Researcher: Which surface of the target does this minibinder cover? The target is bacterial methylated-DNA--protein-cysteine methyltransferase, a DNA repair protein.

Its sequence is: MKPVFQSLLPTPIGIVRIQANKDAITRIDFIDDGEHSAYAENDVTLQARAQLKDYFEGTCQAFDLPLAPQGTEFQQACWQALVKIPYGETRYYAEQAQLIQRPSAVRAVGAANGANPISIVVPCHRVIGKSGQLTGYAGGLERKAWLLAHERDAGV

The 86-residue starting binder is: MSKEELLEKAREVIEESIEVIKAGEKGAVSREEIRRAYRRAFRVFVELFDATPYGFSEEELEEAERLIRELRRVLERLIELISEAR

Predicted starting complex, target first:
């Protein structure tokens, strides 16, 4: 009854799939080449595609998009904390846990970040382990490393 | 833009990018020049992806897919050079 709208953006690290309802982005993830079927775009997916294209060009450091990720209240709190992390910066999982007032829930925060349905725009790639280790990323650790390097190197 | 013009644009951008890569490896171009080459190559990469396979002959499709792969390799090398120049 309600259609899922979709756009695709090819990038150096794979095809980014963007999905939305009529009002907001619900999913952004990486898919394998040739894993798409026929799809319809809307203004929301096209807006996200344009901003993500600029992000991968290095000319967009902040997103202005309507988001509607589905998840538990705990997941929503974790993802809301993620969007506060500025482009080119990182935080530790323990810092994120502290920010949401759940300092003993560091593992659960990591699991919520791994379940992030909206890659890049909700920047779970910006959270790392205390020793700098890249643990957990829905798109894979090579992509996480790439995104972090991209954000460090896109500055003047 | 016609399919043929897009394929030619892709070939030209790849050649331009290879020249920038060679110069970048020697330190003969600025980081900003490497970024501009990356942006040009990325735009064509997206355009060619969007056009493929609509209305391409089998031979044109094979070339387009080869050019997409080459553009991806060029993009990866340009990104590495941007990081190294820092």
């Amino acid at each position: 009854m309600k259609p899922v709208f979709q756009s695709l953006l090819p990038t150096p690290i794979g095809i980014v799939r963007i999905q939305a309802n009529k009002d907001a982005i619900t999913r952004i993830d990486f898919i394998d080449d040739g894993e798409h079927s026929a799809y319809a775009e809307n203004d929301v997916t096209l807006q996200a595609r344009a901003q993500l294209k600029d992000y991968f060009e290095g000319t967009c450091q902040a997103f202005d998009l309507p988001l509607a990720p589905q998840g538990t209240e705990f997941q929503q709190a974790c993802w809301q904390a993620l969007v506060k992390i500025p482009y080119g910066e990182t935080r530790y999982y323990a810092e994120q846990a502290q920010l949401i007032q759940r300092p003993s829930a560091v593992r659960a925060v990591g699991a919520a970040n791994g379940a992030n349905p909206i890659s890049i725009v909700v920047p779970c790639h910006r959270v790392i382990g205390k020793s700098g280790q890249l643990t957990g990323y829905a798109g894979g650790l090579e992509r996480k490393a790439w995104l972090l390097a991209h954000e460090r190197d896109a500055g003047v | 833009m016609s399919k043929e013009e897009l394929l030619e644009k892709a070939r030209e951008v790849i050649e331009e990018s290879i020249e920038v890569i060679k110069a970048g490896e020697k330190g003969a171009v600025s980081r900003e020049e490497i970024r501009r080459a990356y942006r040009r190559a990325f735009r064509v990469f997206v355009e060619l992806f969007d056009a493929t396979p609509y209305g391409f002959s089998e031979e044109e499709l094979e070339e387009a897919e080869r050019l997409i792969r080459e553009l991806r390799r060029v993009l990866e090398r340009l990104i590495e050079l941007i990081s190294e120049a820092r």

Modeller: It covers a strand and loop around the target's Pro10 and Pro12, a helix carrying Arg49, Lys53, Phe56 and Glu57, and the last helix, with Trp146 and Asp153. From the binder's second helix, Tyr38, Phe42, Phe45, Val46 and Phe49 lie against this surface, flanked by charged side chains. Its third helix reaches from target Pro12 to Asp153. All structures and outcomes here are computed, not measured.

Researcher: The starting binder is our parent sequence until a replacement beats it. What does R86N do?

Modeller: It performs about like the parent in silico. Arg86, at the binder's tail, only grazes target Arg152, Asp153 and Val156, and asparagine makes no lasting contact, so there seems little to lose.

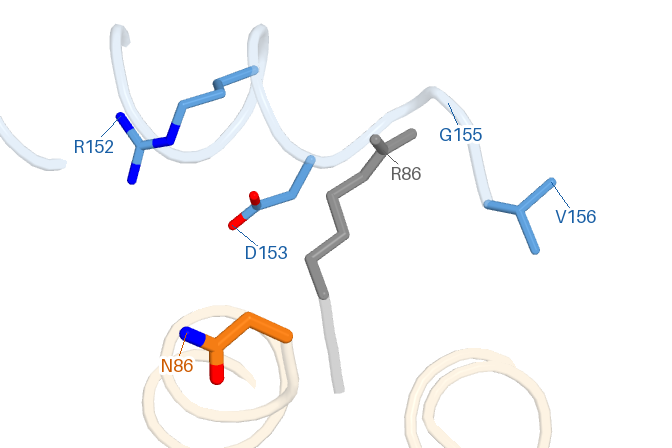
R86N, with the old side chain in gray, the new one in orange, and target Arg152, Asp153, Gly155 and Val156 in blue. Throughout, dashed lines are the polar contacts of just the one model drawn; some don't hold up in repeat predictions, and the text doesn't count them.

Researcher: How does K22E+R31Y+R39K fare?

Modeller: It is a poorer predicted binder. Position 22, in the binder's first helix, stays clear of the target, and Tyr31 keeps the arginine's hydrogen bond to the target's Asp153 backbone, although binder Arg35 loses its own. Arg39 bonds to the backbone of target Glu57 and rests against Glu57 and Thr59, whereas lysine only brushes them. These losses could explain the result, but no replacement is isolated.

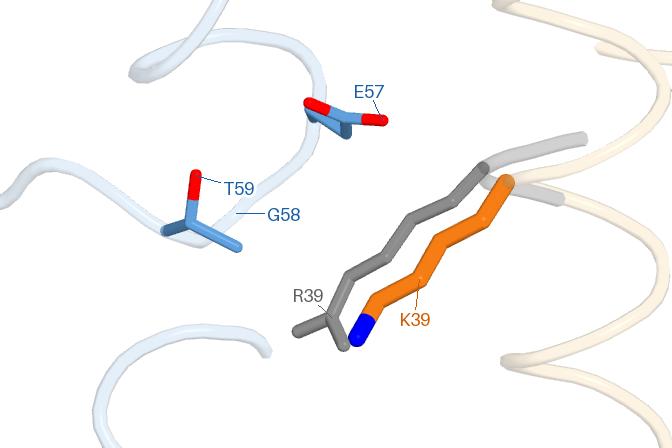
R39K beside target Glu57, Gly58 and Thr59.

Researcher: What about Y38Q+R43K+F49Y?

Modeller: It underperforms badly in silico, with no reliable placement on the target. In the parent, Tyr38 hydrogen-bonds to the backbone of target Phe56, Arg43 forms a salt bridge with target Glu57, and Phe49 covers target Pro10 and Ile15. Lysine keeps the charge and tyrosine keeps the ring, but even those mild replacements cannot be cleared of blame here.

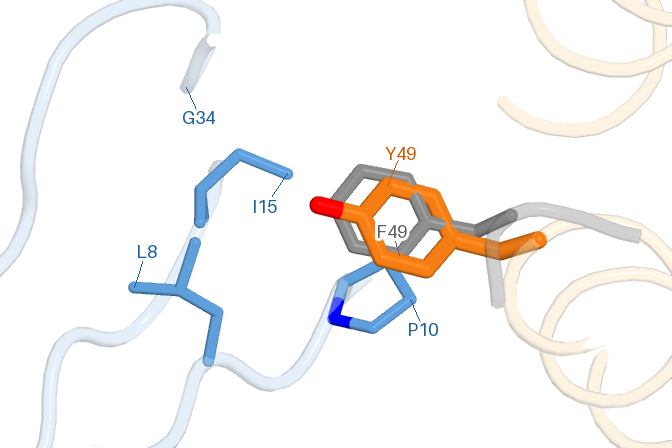
F49Y with target Leu8, Pro10 and Ile15.

Researcher: And R35K+F42L+R43P, all in the second helix?

Modeller: This is a far poorer predicted binder, and its position is uncertain. The parent's Phe42 nestles among target Pro12, Lys53, Phe56 and Glu57, a space leucine may fill less well. Proline cannot make Arg43's salt bridge and tends to break helices, while Lys35 might miss the target's Asp153 backbone. Any of these could contribute.

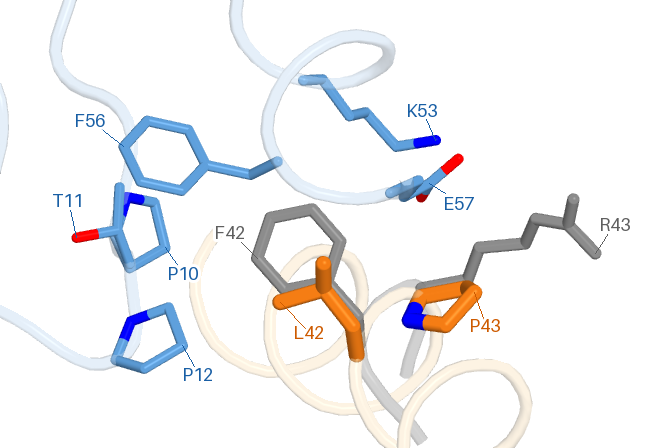
F42L+R43P with target Pro12, Lys53, Phe56 and Glu57.

Researcher: What comes of Y38R+R72W+I82H?

Modeller: The modelled interface deteriorates sharply, leaving no trustworthy new contacts. The binder gives up the Tyr38 ring that lies against target Glu57, along with Arg72, which bonds from the third helix to the target's Pro12 backbone. Ile82 only skims target Asp153, making it a less obvious suspect.

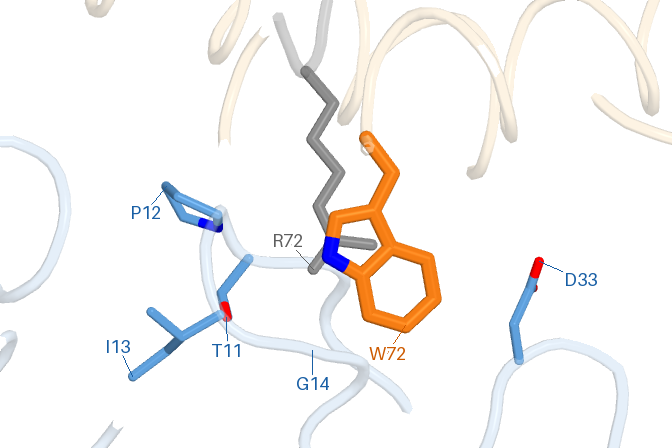
R72W near target Thr11, Pro12, Ile13, Gly14 and Asp33.

Researcher: What does D50L do by itself?

Modeller: It underperforms by a wide margin in silico, and the binder can no longer be placed with confidence. Asp50, in the second helix, forms a salt bridge with target Arg49. Leucine is similarly branched but uncharged, which suggests that this edge of the site depends on the charge pair.

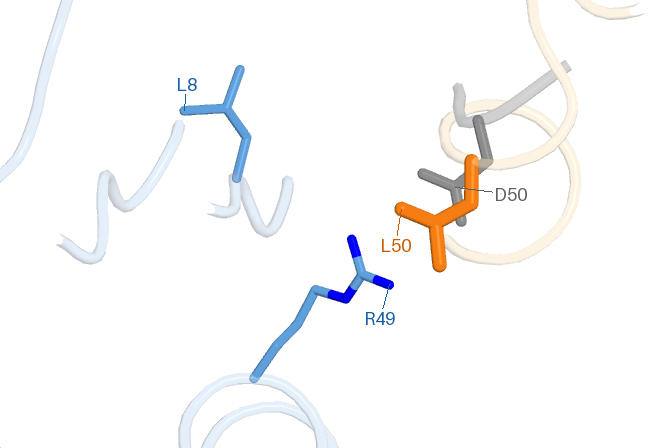
D50L beside target Leu8 and Arg49.

Researcher: How does F45Y compare with the parent sequence?

Modeller: Predicted binding is essentially unchanged. Either ring lies against target Pro10 and Thr11, so there appears to be room for the hydroxyl. Binder Arg72 loses its hydrogen bond to the target's Pro12 backbone at no evident cost. The parent stays as it is.

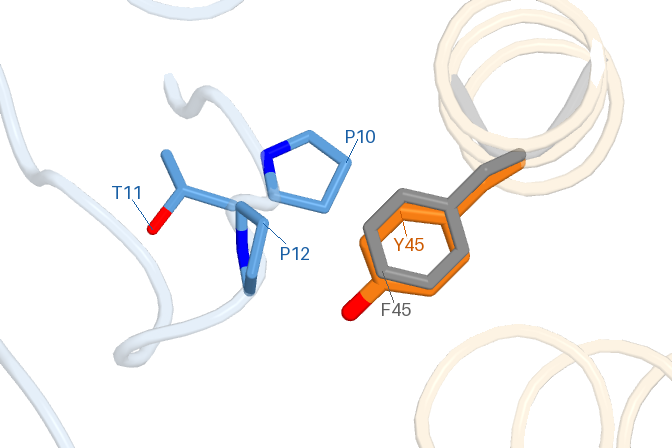
F45Y with target Pro10, Thr11 and Pro12.

Researcher: The next round is R31F+Y38R+R43A. What happens?

Modeller: The result is a much poorer predicted binder with no dependable bound arrangement. Phenylalanine cannot supply Arg31's side-chain hydrogen bond to target Asp153, and alanine cannot pair with target Glu57 as Arg43 does. Tyr38 is gone again too, so the cause may be shared.

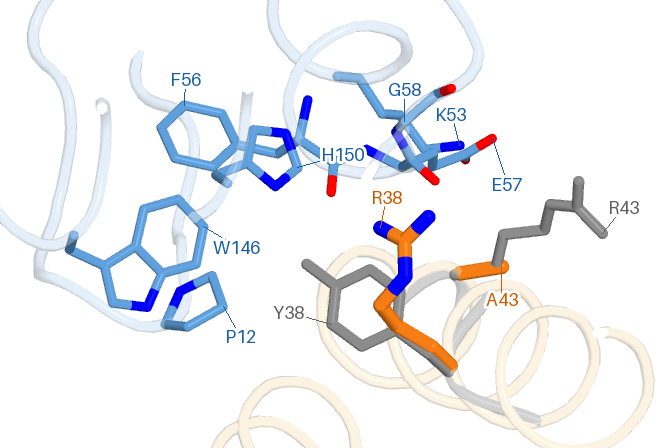
Y38R+R43A laid onto the parent's pose, with target Pro12, Lys53, Phe56, Glu57, Trp146 and His150.

Researcher: And R39Y+F49E+R72E?

Modeller: It falls far behind the parent in silico, and where it sits is unclear. Two arginines that bond to the target's backbone disappear, and a carboxylate replaces the ring covering target Pro10 and Ile15. Burying charge on such a nonpolar patch is usually costly, though this round cannot single that out.

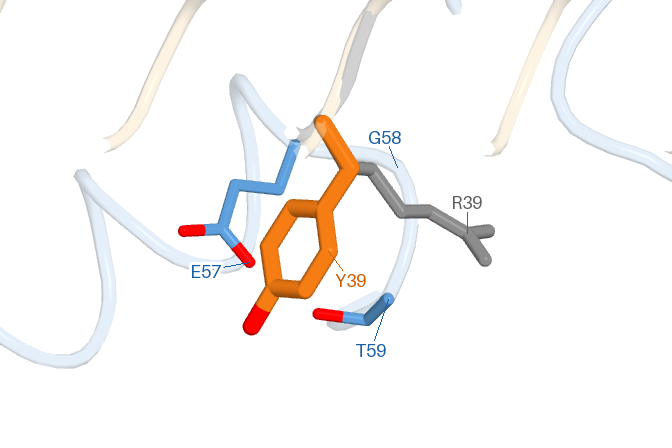
R39Y superimposed on the parent's pose, near target Glu57, Gly58 and Thr59.

Researcher: What is the effect of V46Y?

Modeller: The modelled interface deteriorates severely. Val46 sits in the binder's second helix against target Leu9, Pro10 and Lys53. Tyrosine is probably too large for that space, although the variant yields no credible complex in which to check for crowding.

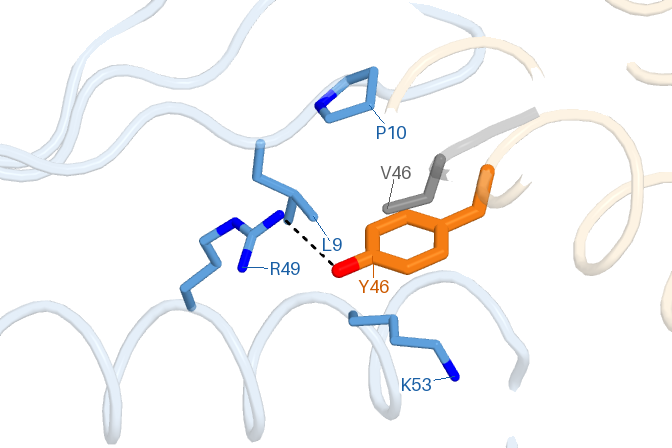
V46Y among target Leu9, Pro10, Arg49 and Lys53.

Researcher: What about R39E alone?

Modeller: It is a far poorer predicted binder. Glutamate still leans on target Glu57, but the hydrogen bond to that residue's backbone and the contact with target Thr59 are gone. Losing a donor and setting one acid beside another plausibly both hurt.

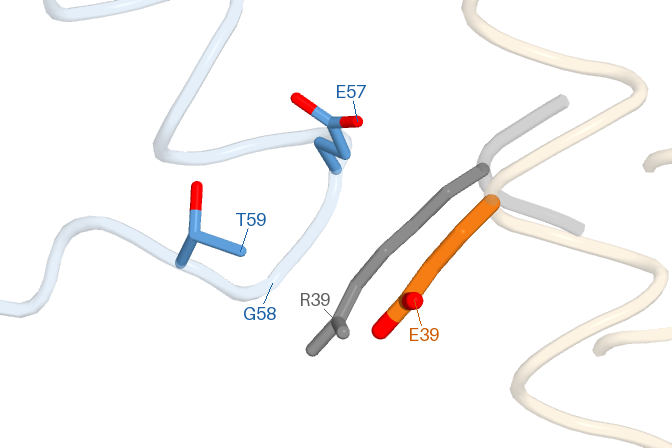
R39E next to target Glu57, Gly58 and Thr59.

Researcher: How does F45S do?

Modeller: It comes out about level in silico, so the parent is retained. Serine scarcely reaches target Pro10, where phenylalanine covers both Pro10 and Thr11. Taken with F45Y, this suggests that the ring adds little despite lying in the interface.

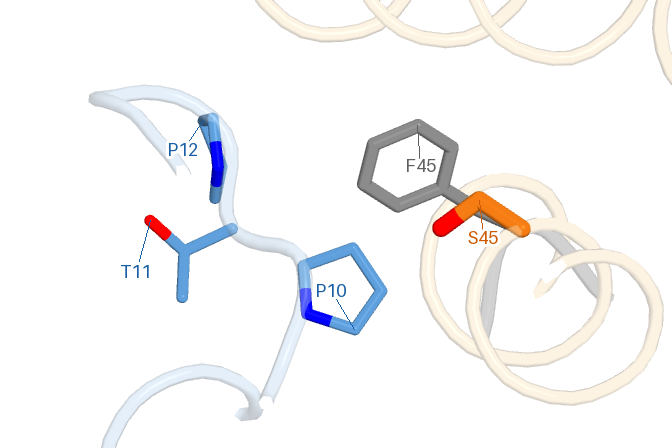
F45S alongside target Pro10, Thr11 and Pro12.

Researcher: What does E76R do in the third helix?

Modeller: It outperforms the parent in silico. Glu76 hardly meets target Pro12, whereas arginine lies against it, hydrogen-bonds to its backbone and forms a salt bridge with target Glu142. A long, positive donor seems to suit a spot offering a backbone carbonyl and an acid, even though binder Ile79 loses touch with Pro12. E76R joins the parent sequence.

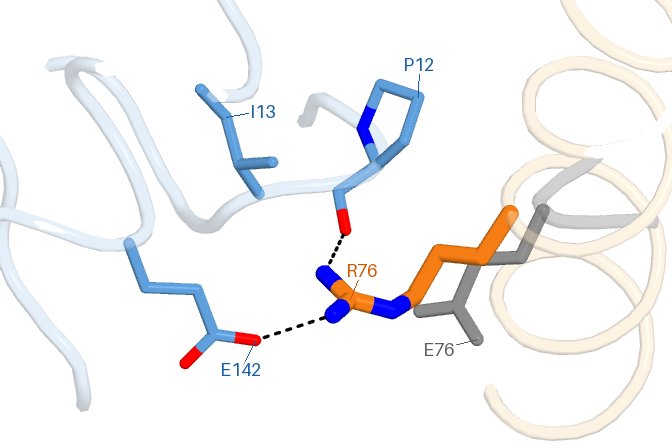
E76R with target Pro12, Ile13 and Glu142.

Researcher: On that parent, what does R86A do?

Modeller: The modelled interface holds steady, and the replacement is not kept. Arg86 sits near the like-charged target Arg152, while alanine has no stable contact. Any repulsion there appears too small to matter.

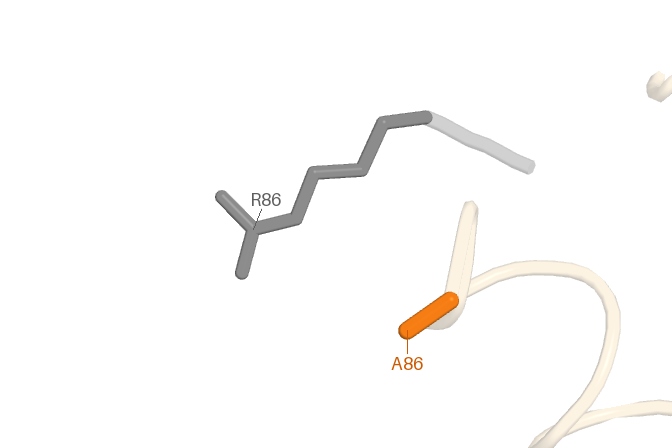
R86A with the old binder laid onto the new pose and no target residue near enough to draw.

Researcher: And R39E+D50N+S83E?

Modeller: It underperforms heavily in silico and cannot be reliably positioned. R39E is already damaging alone in the earlier parent. In addition, Asn50 lacks the charge that pairs with target Arg49, and an acid replaces the serine that hydrogen-bonds to target Asp153. How much those two add is unknown.

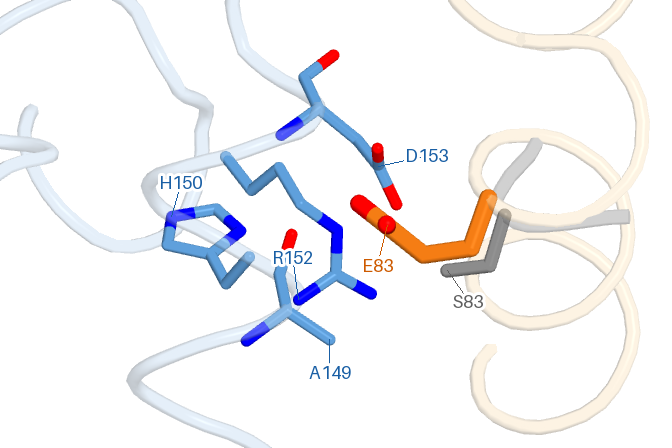
S83E overlaid on the parent's pose, with target Ala149, His150, Arg152 and Asp153.

Researcher: Where does Y38R+F45S+R76D land?

Modeller: Far below the parent as a predicted binder. Arg38 only brushes target Trp146 and His150, giving up tyrosine's hold on Pro12, Phe56 and Glu57. Asp76 loses the bond to target Pro12 and the bridge to Glu142, and binder Arg72 and Ser83 lose hydrogen bonds too. Ser45 again just grazes target Pro10; since it is tolerated alone, the other two are likelier causes.

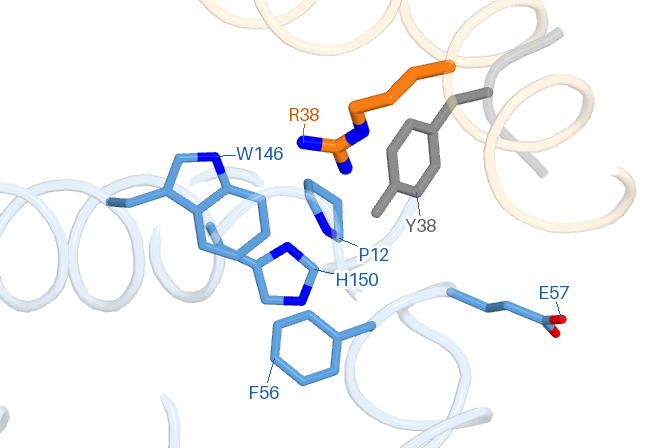
Y38R amid target Pro12, Phe56, Glu57, Trp146 and His150.

Researcher: What about Y38A+R39L+S83F?

Modeller: The modelled interface deteriorates greatly. Ala38 makes no persistent contact, and Leu39 touches target Glu57 without bonding to its backbone. Phe83 trades serine's hydrogen bond for packing against target Ala149, His150 and Asp153, while binder Arg35 and Arg72 lose their bonds to the target's backbone. The new packing apparently cannot make up for the losses.

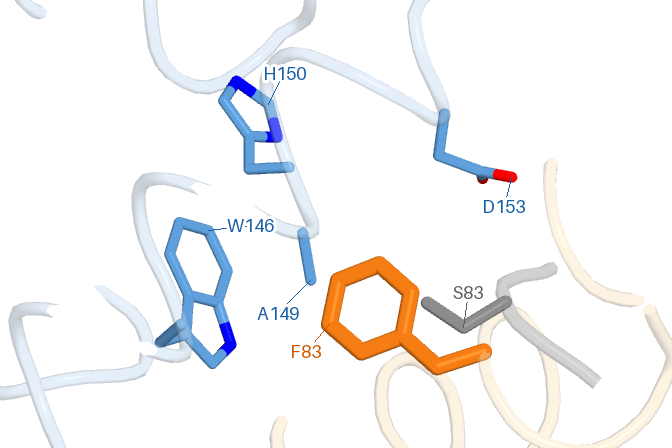
S83F near target Trp146, Ala149, His150 and Asp153.

Researcher: How does K26V+F45L+I79H fare?

Modeller: The modelled interface improves, and all three are carried forward. Position 26, in the first helix, stays off the target, and Leu45 covers target Pro10 and Thr11 as phenylalanine does. Where Ile79 simply rests on target Trp146, histidine hydrogen-bonds to Trp146 and His150 and fits against both and Ala149. Binder Arg72 also shifts its backbone bond from target Pro12 to Thr11. A polar ring meeting polar rings is an appealing explanation, but I79H is never tested alone.

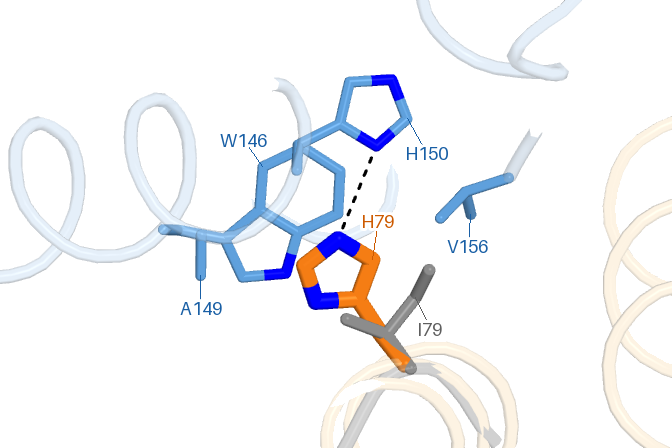
I79H with target Trp146, Ala149, His150 and Val156.

Researcher: Which design is best overall?

Modeller: The one carrying K26V+F45L+E76R+I79H, a far better predicted binder than the start.

Its sequence is: MSKEELLEKAREVIEESIEVIKAGEVGAVSREEIRRAYRRAFRVLVELFDATPYGFSEEELEEAERLIRELRRVLRRLHELISEAR

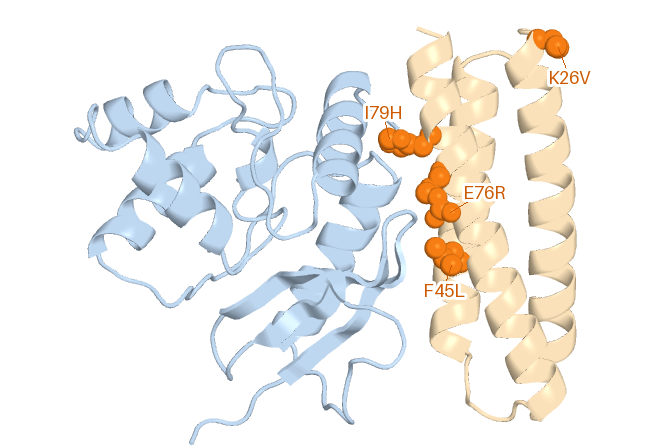
The whole final complex, with the target pale blue, the binder pale orange and side chains that differ from the start as orange spheres.

Researcher: So what does this target want from a binder?

Modeller: The predictions favor a nonpolar centre bordered by well-matched polar groups. On the binder's second helix, single replacements support a compact Val46, an acidic Asp50 facing target Arg49, and Arg39 donating a hydrogen bond to the target's Glu57 backbone. The aromatic Tyr38, Phe42 and Phe49 also look important, as does Arg43 opposite target Glu57, though that evidence comes from combined replacements.

On the third helix, the predictions favor arginine at 76 against target Pro12. Its bridge to target Glu142 does not persist in the final model, so the Pro12 contact is the steadier feature. More tentatively, they favor histidine at 79 beside target Trp146 and His150, with binder Ser83, Arg31 and Arg35 as donors around target Asp153.

Binder positions 45 and 86 tolerate varied side chains. The things to avoid are a bulky ring at 46, an acid at 39, a nonpolar residue at 50 and, less certainly, stripping the ring from 38 or putting proline in the second helix.